# An antibody Fv against a HIT domain-containing protein

The target is a HIT domain-containing protein from Pseudomonadota, possibly one domain of a longer chain: MTNCVLCKDELKPEEGQLIWRGDDCRVIMVNDPDLPGFCRVIWNRHVAEMTDLSYGERDHLMTLVFAVEEAVRHVMHPDKVNIAALGNMVPHIHWHVIPRFKDDAFFPGSAWSKKTQETKASTLEARRKKSQELPAAIKSVIANLS

The starting binder is an antibody Fv: VH: QVQLQESGPGLVKPSETLSLTCTVSGVIIGYGIYHWVRQAPGKGLEWLGVILYGGITNYNTPFTSRLTISVDTSKNQFSLKLSSVTAADTAVYYCARAKGSFFAHWGQGTLVTVSS VL: EIVLTQSPDFQSVTPKEKVTITCRASQSIKSSLHWYQQKPDQSPKLLIKHASTLLSGIPSRFSGSGSGTDFTLTINSLEAEDAATYYCQQNQQYPWTFGQGTKLEIK

This is the structural model for those sequences.
């Protein structure tokens, strides 16, 4: 799919930051003003559904997803991590890994739901600062996979 | 660099349990994908099974009742136990680590002989 | 279970010859076919991943092709060090399986 935004592998600074790139996958941190530490694990080739991957490919991708979750837990200390594929808007395999807090803007709803509250500005800024440690933490855990 | 080394008894009596350990160095084991593969003398390679992140395992069909693969993160090791062995289980046993979706790192292999 | 059948089982070859080894899968494995080299008393070494992608550090005389059920490993100009047993392996689905092997010897 030549018009797929994830196939182009172009990430504008306002959209997020590339953390790591491998042969088959890459990891980004999404620039989300309400959900600091929001990450994505993206399959490099255009494949729409997980079951279109070989079992070896599924094992590799999900191991990366779990490694990213572990780094997110260690750095952000969230109340819960959400892991979701979804993909209705961009039918190209990518997994969301989202640190969630009871006081975040969407809790208990998904990151795509209506906001239910406002996070205290000082708390949100502290989380944004803490999320800057994620690129190094994620690279460290992924080094064990290479 | 990642290195894998098999260890364990080279001789096991029939009906007993074959037990091997693979020591992993150069990486922390907890996020990898680890396999056991064996090769009977003069024969081809046979995949035994895999252990994934979180302890999820998948075993080759003939071994589902006899094989256990486990991880000890505190020792940076993973292991194989094969119960009720016979002479047919005599083989060189390799531990292997997946890089991406393929076997990129192999141990040197260890011969296990099943004999009375 | 996906059976991989290699051909030939054995081939005696002269240096600088072109060598072709085939692997046929009992059902489609798309491009999830990988080639390994094993020299006597050594562990296997990955040469080619995903049917055709040559690993870094592997000589360019090695190449792979195919998809679906029919795959080929080619050594374009054989060198003496290429005497080994070659295995194809699939990870399209469990159980993961290997071909029976192809042994190449130098005449």
């Amino acid at each position: 799919m030549t018009n797929c935004v994830l196939c182009k592998d172009e990430l504008k600074p306002e959209e997020g930051q590339l953390i790591w790139r491998g042969d088959d996958c890459r990891v980004i941190m999404v620039n989300d003003p309400d959900l600091p530490g929001f990450c994505r694990v993206i399959w490099n080739r255009h494949v729409a559904e997980m079951t279109d991957l070989s079992y070896g490919e599924r094992d590799h991708l999900m191991t990366l997803v779990f490694a990213v979750e572990e780094a997110v837990r260690h750095v952000m200390h969230p109340d819960k991590v959400n892991i979701a594929a979804l993909g209705n808007m961009v039918p190209h395999i990518h997994w969301h890994v989202i640190p969630r807090f009871k006081d975040d803007a969407f809790f208990p709803g998904s990151a795509w739901s209506k906001k239910t509250q406002e996070t205290k500005a000082s708390t949100l800024e502290a989380r944004r600062k803490k999320s800057q440690e994620l690129p190094a933490a994620i690279k460290s855990v992924i080094a064990n996979l290479s | 660099q990642v290195q894998l080394q098999e260890s364990g008894p080279g001789l096991v009596k029939p009906s007993e349990t074959l037990s091997l350990t693979c020591t992993v160095s150069g990486v922390i084991i907890g996020y990898g994908i680890y396999h056991w593969v064996r090769q009977a003398p003069g024969k081809g390679l046979e995949w035994l099974g895999v252990i994934l992140y979180g302890g999820i395992t998948n075993y080759n069909t003939p071994f589902t009742s006899r094989l256990t693969i486990s991880v000890d993160t505190s020792k940076n090791q993973f292991s194989l136990k094969l119960s009720s062995v016979t002479a047919a289980d005599t083989a060189v046993y390799y531990c292997a680590r997946a890089k991406g979706s393929f076997f990129a790192h192999w141990g040197q292999g260890t011969l296990v002989t099943v004999s009375s | 279970e996906i059976v991989l059948t290699q051909s030939p089982d054995f081939q005696s070859v002269t240096p600088k010859e072109k060598v072709t080894i085939t692997c046929r899968a009992s059902q489609s494995i798309k491009s999830s076919l990988h080639w390994y080299q094993q020299k006597p008393d050594q562990s296997p070494k990955l040469l080619i991943k995903h049917a055709s992608t040559l690993l870094s550090g592997i000589p360019s005389r090695f190449s792979g092709s195919g998809s679906g059920t029919d795959f080929t490993l080619t050594i374009n100009s054989l060198e003496a060090e290429d005497a080994a047993t070659y295995y194809c392996q699939q990870n399209q689905q469990y159980p993961w399986t290997f071909g029976q092997g192809t042994k190449l010897e130098i005449k």

The site centres on a target helix that includes Tyr55, Gly56, Glu57, Asp59, Phe66 and Glu70. It also takes in the loop residues Asp23, Asp24 and Ser54 and the end of the chain, Asn144 to Ser146. The surface is rich in acidic groups, with nonpolar patches among them.

Binder residues are marked HC (heavy chain) or LC (light chain) and numbered sequentially along each sequence shown. All structures and binding outcomes here come from computation, and none has been measured. Each step makes one replacement in the working design, the best variant up to that point.

## The heavy chain at the target's C-terminal end

As a result of HC Y31K, predicted affinity holds roughly level, and the working design keeps its tyrosine. In CDR-H1, HC Tyr31 lies against target Ala67, Glu70, Val141 and Leu145. Lysine forms a salt bridge with Glu70 and rests against Asn144 and Leu145. HC Tyr53 gains contact with target Ala67, while HC Ile28 loses its backbone hydrogen bond to target Asn144. The gains and losses appear to cancel.

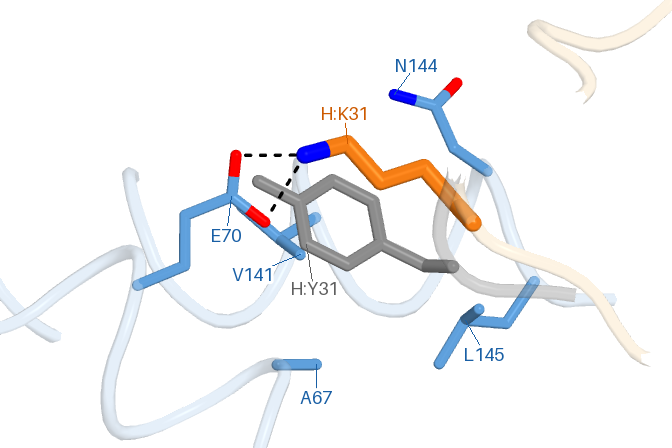
HC Y31K with target Ala67, Glu70, Val141, Asn144 and Leu145, showing the old side chain in gray, the new one in orange and target residues in blue. Here and below, any dashes link polar atoms that lie close in one sampled model; the description keeps to bonds found in a majority of the models.

Once HC G32V is made, the binder is expected to grip the target far more loosely than the working design does. HC Gly32, also in CDR-H1, only grazes target Leu145, yet the valine variant cannot be placed reliably on the target. Glycine fits tight spaces and allows backbone angles that a branched residue resists, so it may be needed for the shape of the loop. It is retained.

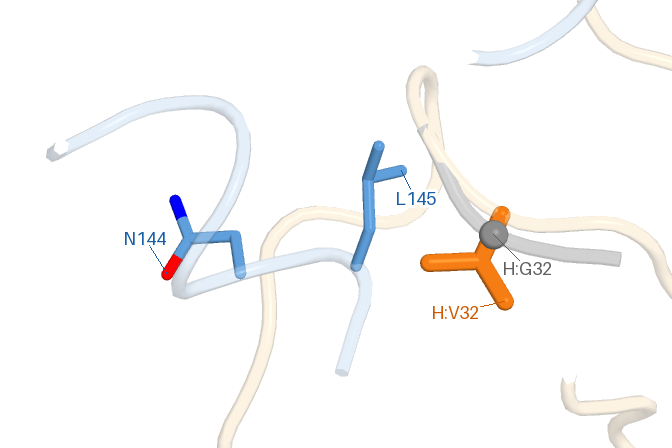
HC G32V with target Asn144 and Leu145.

With HC R97Y, the binder's modelled hold on the target loosens greatly, and arginine stays. From CDR-H3, HC Arg97 hydrogen-bonds to the backbone of target Asn144 and Ser146 and leans on Leu145. The tyrosine variant has no dependable bound arrangement. A flexible arginine can donate hydrogen bonds to several carbonyls at once, which a rigid ring with one hydroxyl probably cannot imitate.

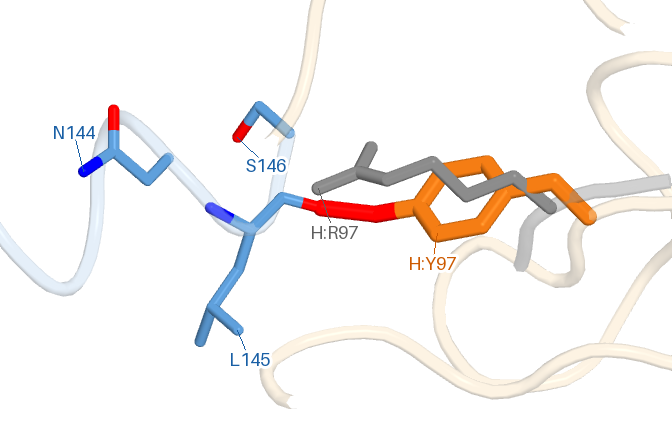
HC R97Y with target Asn144, Leu145 and Ser146.

## The light chain beside target Ser54 and Tyr55

As a result of LC Y94T, predicted affinity decreases sharply, and the replacement is dropped. LC Tyr94, in CDR-L3, rests against target Tyr55 and hydrogen-bonds to Asp59. Threonine also carries a hydroxyl, but it presumably lacks the reach and the broad face to do both jobs. How the variant would sit on the target is uncertain.

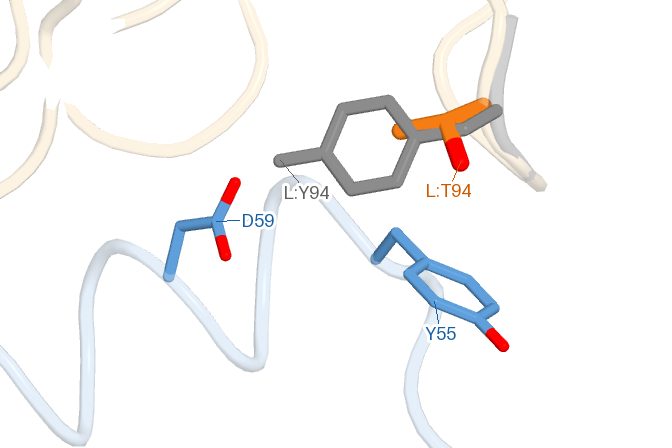
LC Y94T, laid onto the earlier design's pose, with target Tyr55 and Asp59.

Once LC Q92N is made, the predicted grip is much looser, so glutamine remains. In the same loop, LC Gln92 lies against target Ser54, and its backbone hydrogen-bonds to that of Tyr55. Asparagine is only one methylene shorter, but no trustworthy complex emerges. Bringing the amide closer to the main chain may disturb both the packing and the conformation needed for backbone pairing.

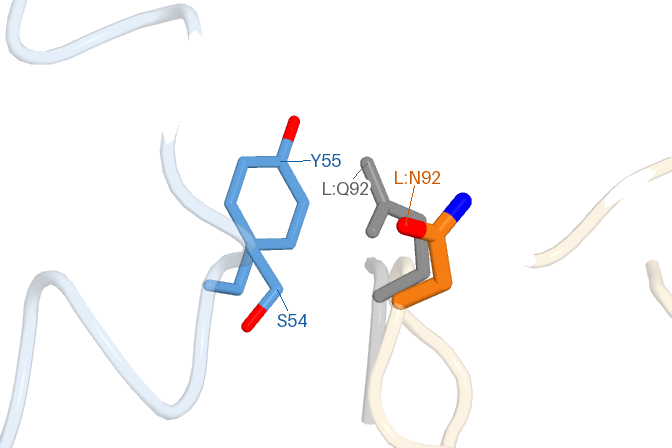
LC Q92N with target Ser54 and Tyr55.

With LC S32A, the computed hold tightens, and alanine enters the working design. Serine and alanine alike only brush target Ser54 from this CDR-L1 position, but HC Ser101 now settles against target Glu57. Removing the hydroxyl may spare the cost of burying a polar group, or let neighbouring residues fit more closely.

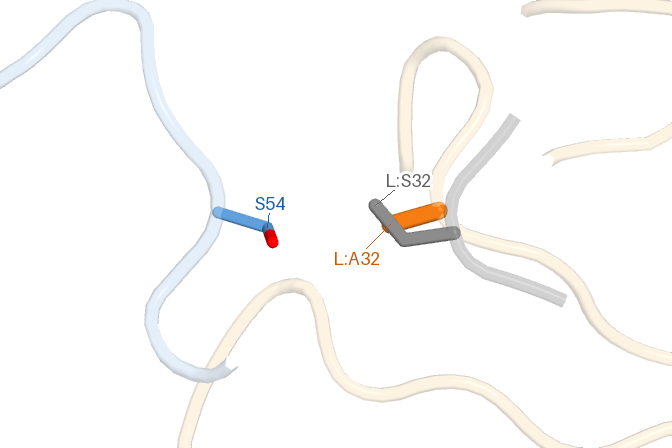
LC S32A with target Ser54.

## The margins of the heavy-chain footprint

As a result of HC Y34R, predicted affinity decreases, and the working design is unchanged. HC Tyr34, in CDR-H1, makes glancing contact with target Asn144, whereas arginine finds no lasting partner on the target. So small a difference in contacts explains little, but it illustrates that an acidic site need not reward an added positive charge.

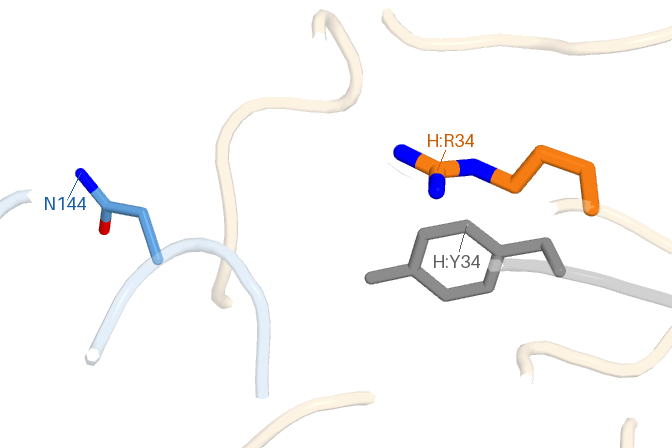
HC Y34R with target Asn144.

Once HC F102V is made, the binder is predicted to grip more tightly, and valine is carried forward. Neither residue at this CDR-H3 position touches the target consistently, and HC Tyr53 even loses its hydrogen bond to target Glu70. The contacts do not account for the gain, which might arise from how the loop packs within the antibody.

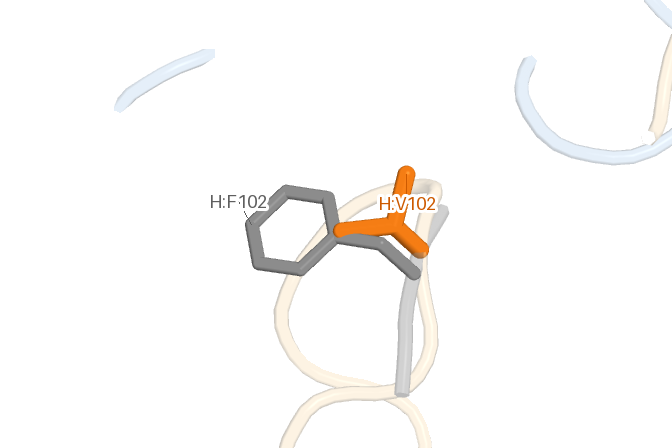
HC F102V, with no target residue close enough to be drawn.

With HC V27G, the modelled hold is essentially unchanged, and the working design keeps valine. HC Val27, in CDR-H1, sits against target Asn144, which glycine scarcely reaches. Meanwhile the hydrogen bond from HC Tyr53 to target Glu70 returns. Either the valine contact is worth little, or the restored bond offsets its loss.

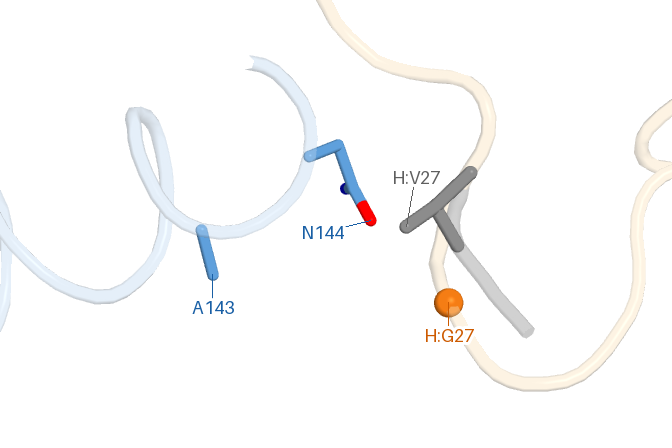
HC V27G with target Ala143 and Asn144.

## Both chains around target Glu57

As a result of LC A32D, computed affinity falls steeply, and alanine stays. Aspartate makes fuller contact with target Ser54 than alanine does, but it brings a negative charge close to target Glu57. Repulsion probably outweighs the added contact. The order of alanine, then serine, then aspartate suggests that this spot suits a small nonpolar side chain.

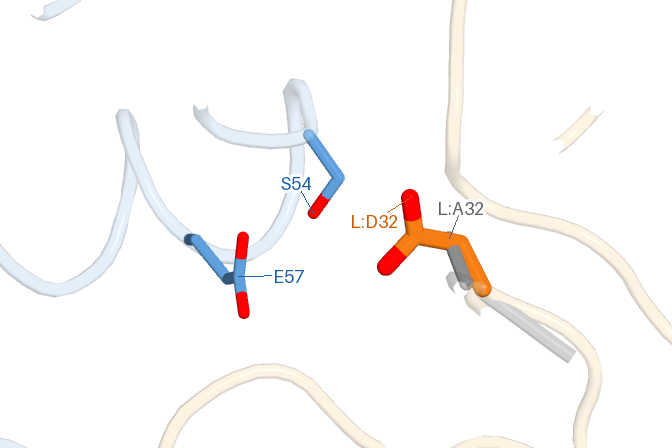
LC A32D with target Ser54 and Glu57.

Once HC S101G is made, the expected grip is far looser than that of the working design, which keeps serine. At this stage HC Ser101, in CDR-H3, hydrogen-bonds to target Asp24 and lies against Glu57. Glycine gives up both interactions and merely skims target Gly56 and His60. The missing side chain, perhaps with added loop flexibility, is the likely cause. HC Tyr53 regains its bond to target Glu70 without rescuing the variant.

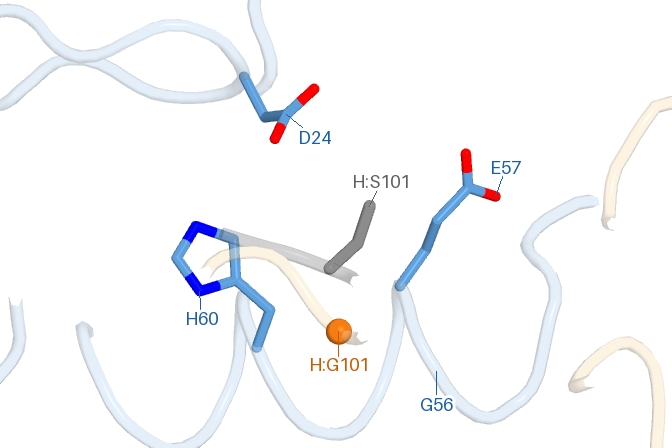
HC S101G with target Asp24, Gly56, Glu57 and His60.

## CDR-H2 and CDR-H1 along the target helix

With HC Y53F, the predicted hold stays about the same, and tyrosine is retained. Both rings rest on target Phe66 from this CDR-H2 position. The working design has no hydrogen bond from HC Tyr53 to target Glu70 at this point, so the hydroxyl appears dispensable in this setting.

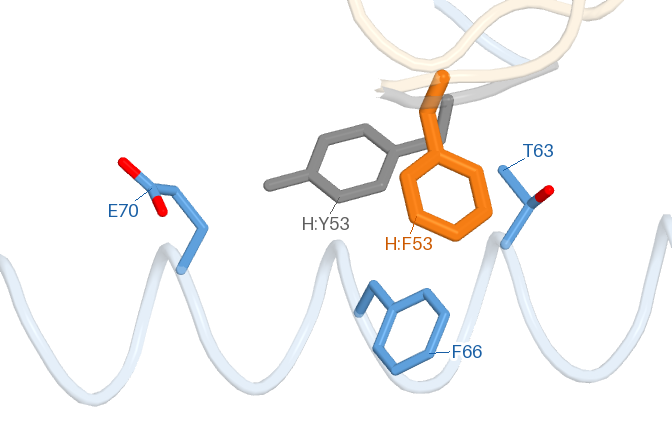
HC Y53F with target Thr63, Phe66 and Glu70.

As a result of HC L52Y, predicted affinity drops a long way, and leucine is kept. HC Leu52, also in CDR-H2, fits against target Asp59, while the larger tyrosine hardly meets it. The long, flat ring may be unable to occupy the space that leucine fills, so extra bulk yields less contact.

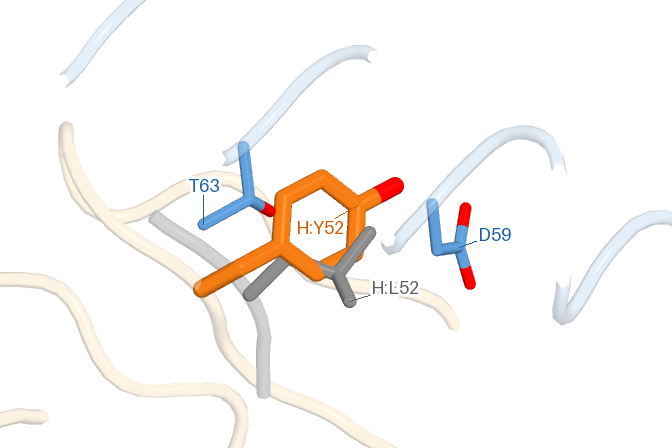
HC L52Y with target Asp59 and Thr63.

Once HC Y34N is made, the binder is expected to grip more tightly, and asparagine joins the working design. In this background neither side chain has a persistent target contact. However, HC Tyr31 and HC Tyr53 both gain hydrogen bonds to target Glu70. Since arginine fares worse than tyrosine and asparagine better, a compact, neutral residue may help position the neighbouring loops. The new bonds may contribute, although the one from HC Tyr53 has come and gone without tracking the outcomes.

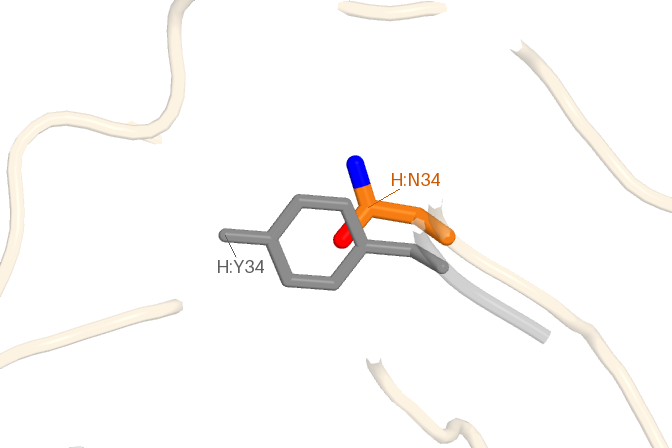
HC Y34N, with no target residue near enough to be shown.

With HC I33L, the modelled hold loosens, and isoleucine remains. Both isomers contact target Asp59 from CDR-H1, and in the variant HC Ser101 also meets target Gly56. These contacts leave the decline unexplained. Isoleucine's branch next to the backbone may support the loop better.

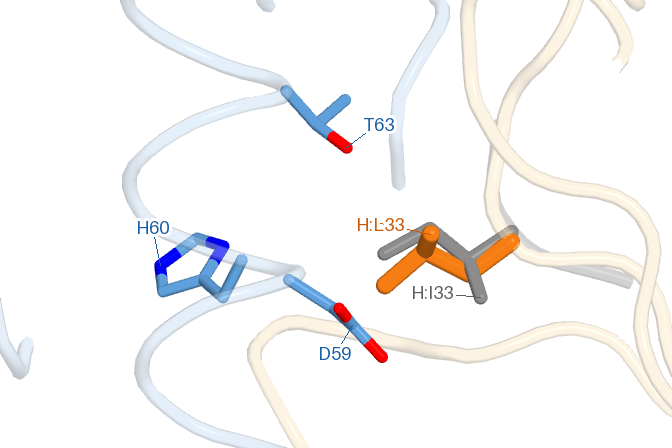
HC I33L with target Asp59, His60 and Thr63.

## The interface as a whole

The best design of the series combines LC S32A, HC F102V and HC Y34N. It is predicted to bind far better than the starting design, and its interface is modelled with confidence.

Its sequence is: VH: QVQLQESGPGLVKPSETLSLTCTVSGVIIGYGINHWVRQAPGKGLEWLGVILYGGITNYNTPFTSRLTISVDTSKNQFSLKLSSVTAADTAVYYCARAKGSVFAHWGQGTLVTVSS VL: EIVLTQSPDFQSVTPKEKVTITCRASQSIKSALHWYQQKPDQSPKLLIKHASTLLSGIPSRFSGSGSGTDFTLTINSLEAEDAATYYCQQNQQYPWTFGQGTKLEIK

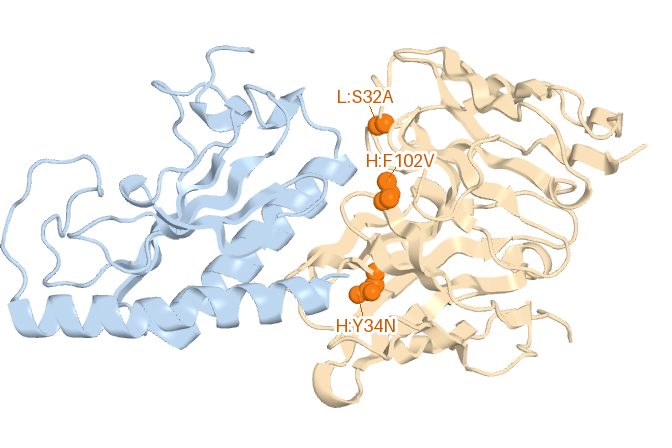
The whole final complex, with the target in pale blue, the binder in pale orange and the side chains that differ from the start as orange spheres.

The predictions favor a binder that engages both the target helix and the end of the target chain. At the chain end, they favor arginine at HC 97 to bond with the backbone of target Asn144 and Ser146, and glycine nearby at HC 32. Around the start of the helix, they favor glutamine at LC 92 against target Ser54, tyrosine at LC 94 spanning target Tyr55 and Asp59, and serine at HC 101 against target Glu57. Over target Asp59, the preferred side chains are aliphatic and particular in shape: leucine at HC 52 and isoleucine at HC 33.

There is more latitude toward target Phe66 and Glu70. In the backgrounds tested, HC 53 accepts tyrosine or phenylalanine and HC 31 accepts tyrosine or lysine. HC 27, beside target Asn144, can also lose its side chain at little predicted cost.

The predicted gains all come from smaller, uncharged residues that make little or no contact with the target: alanine at LC 32, valine at HC 102 and asparagine at HC 34. The predictions argue against a negative charge near target Glu57, arginine at HC 34, added bulk at HC 32 or HC 52, and shorter side chains at LC 92, LC 94 or HC 101.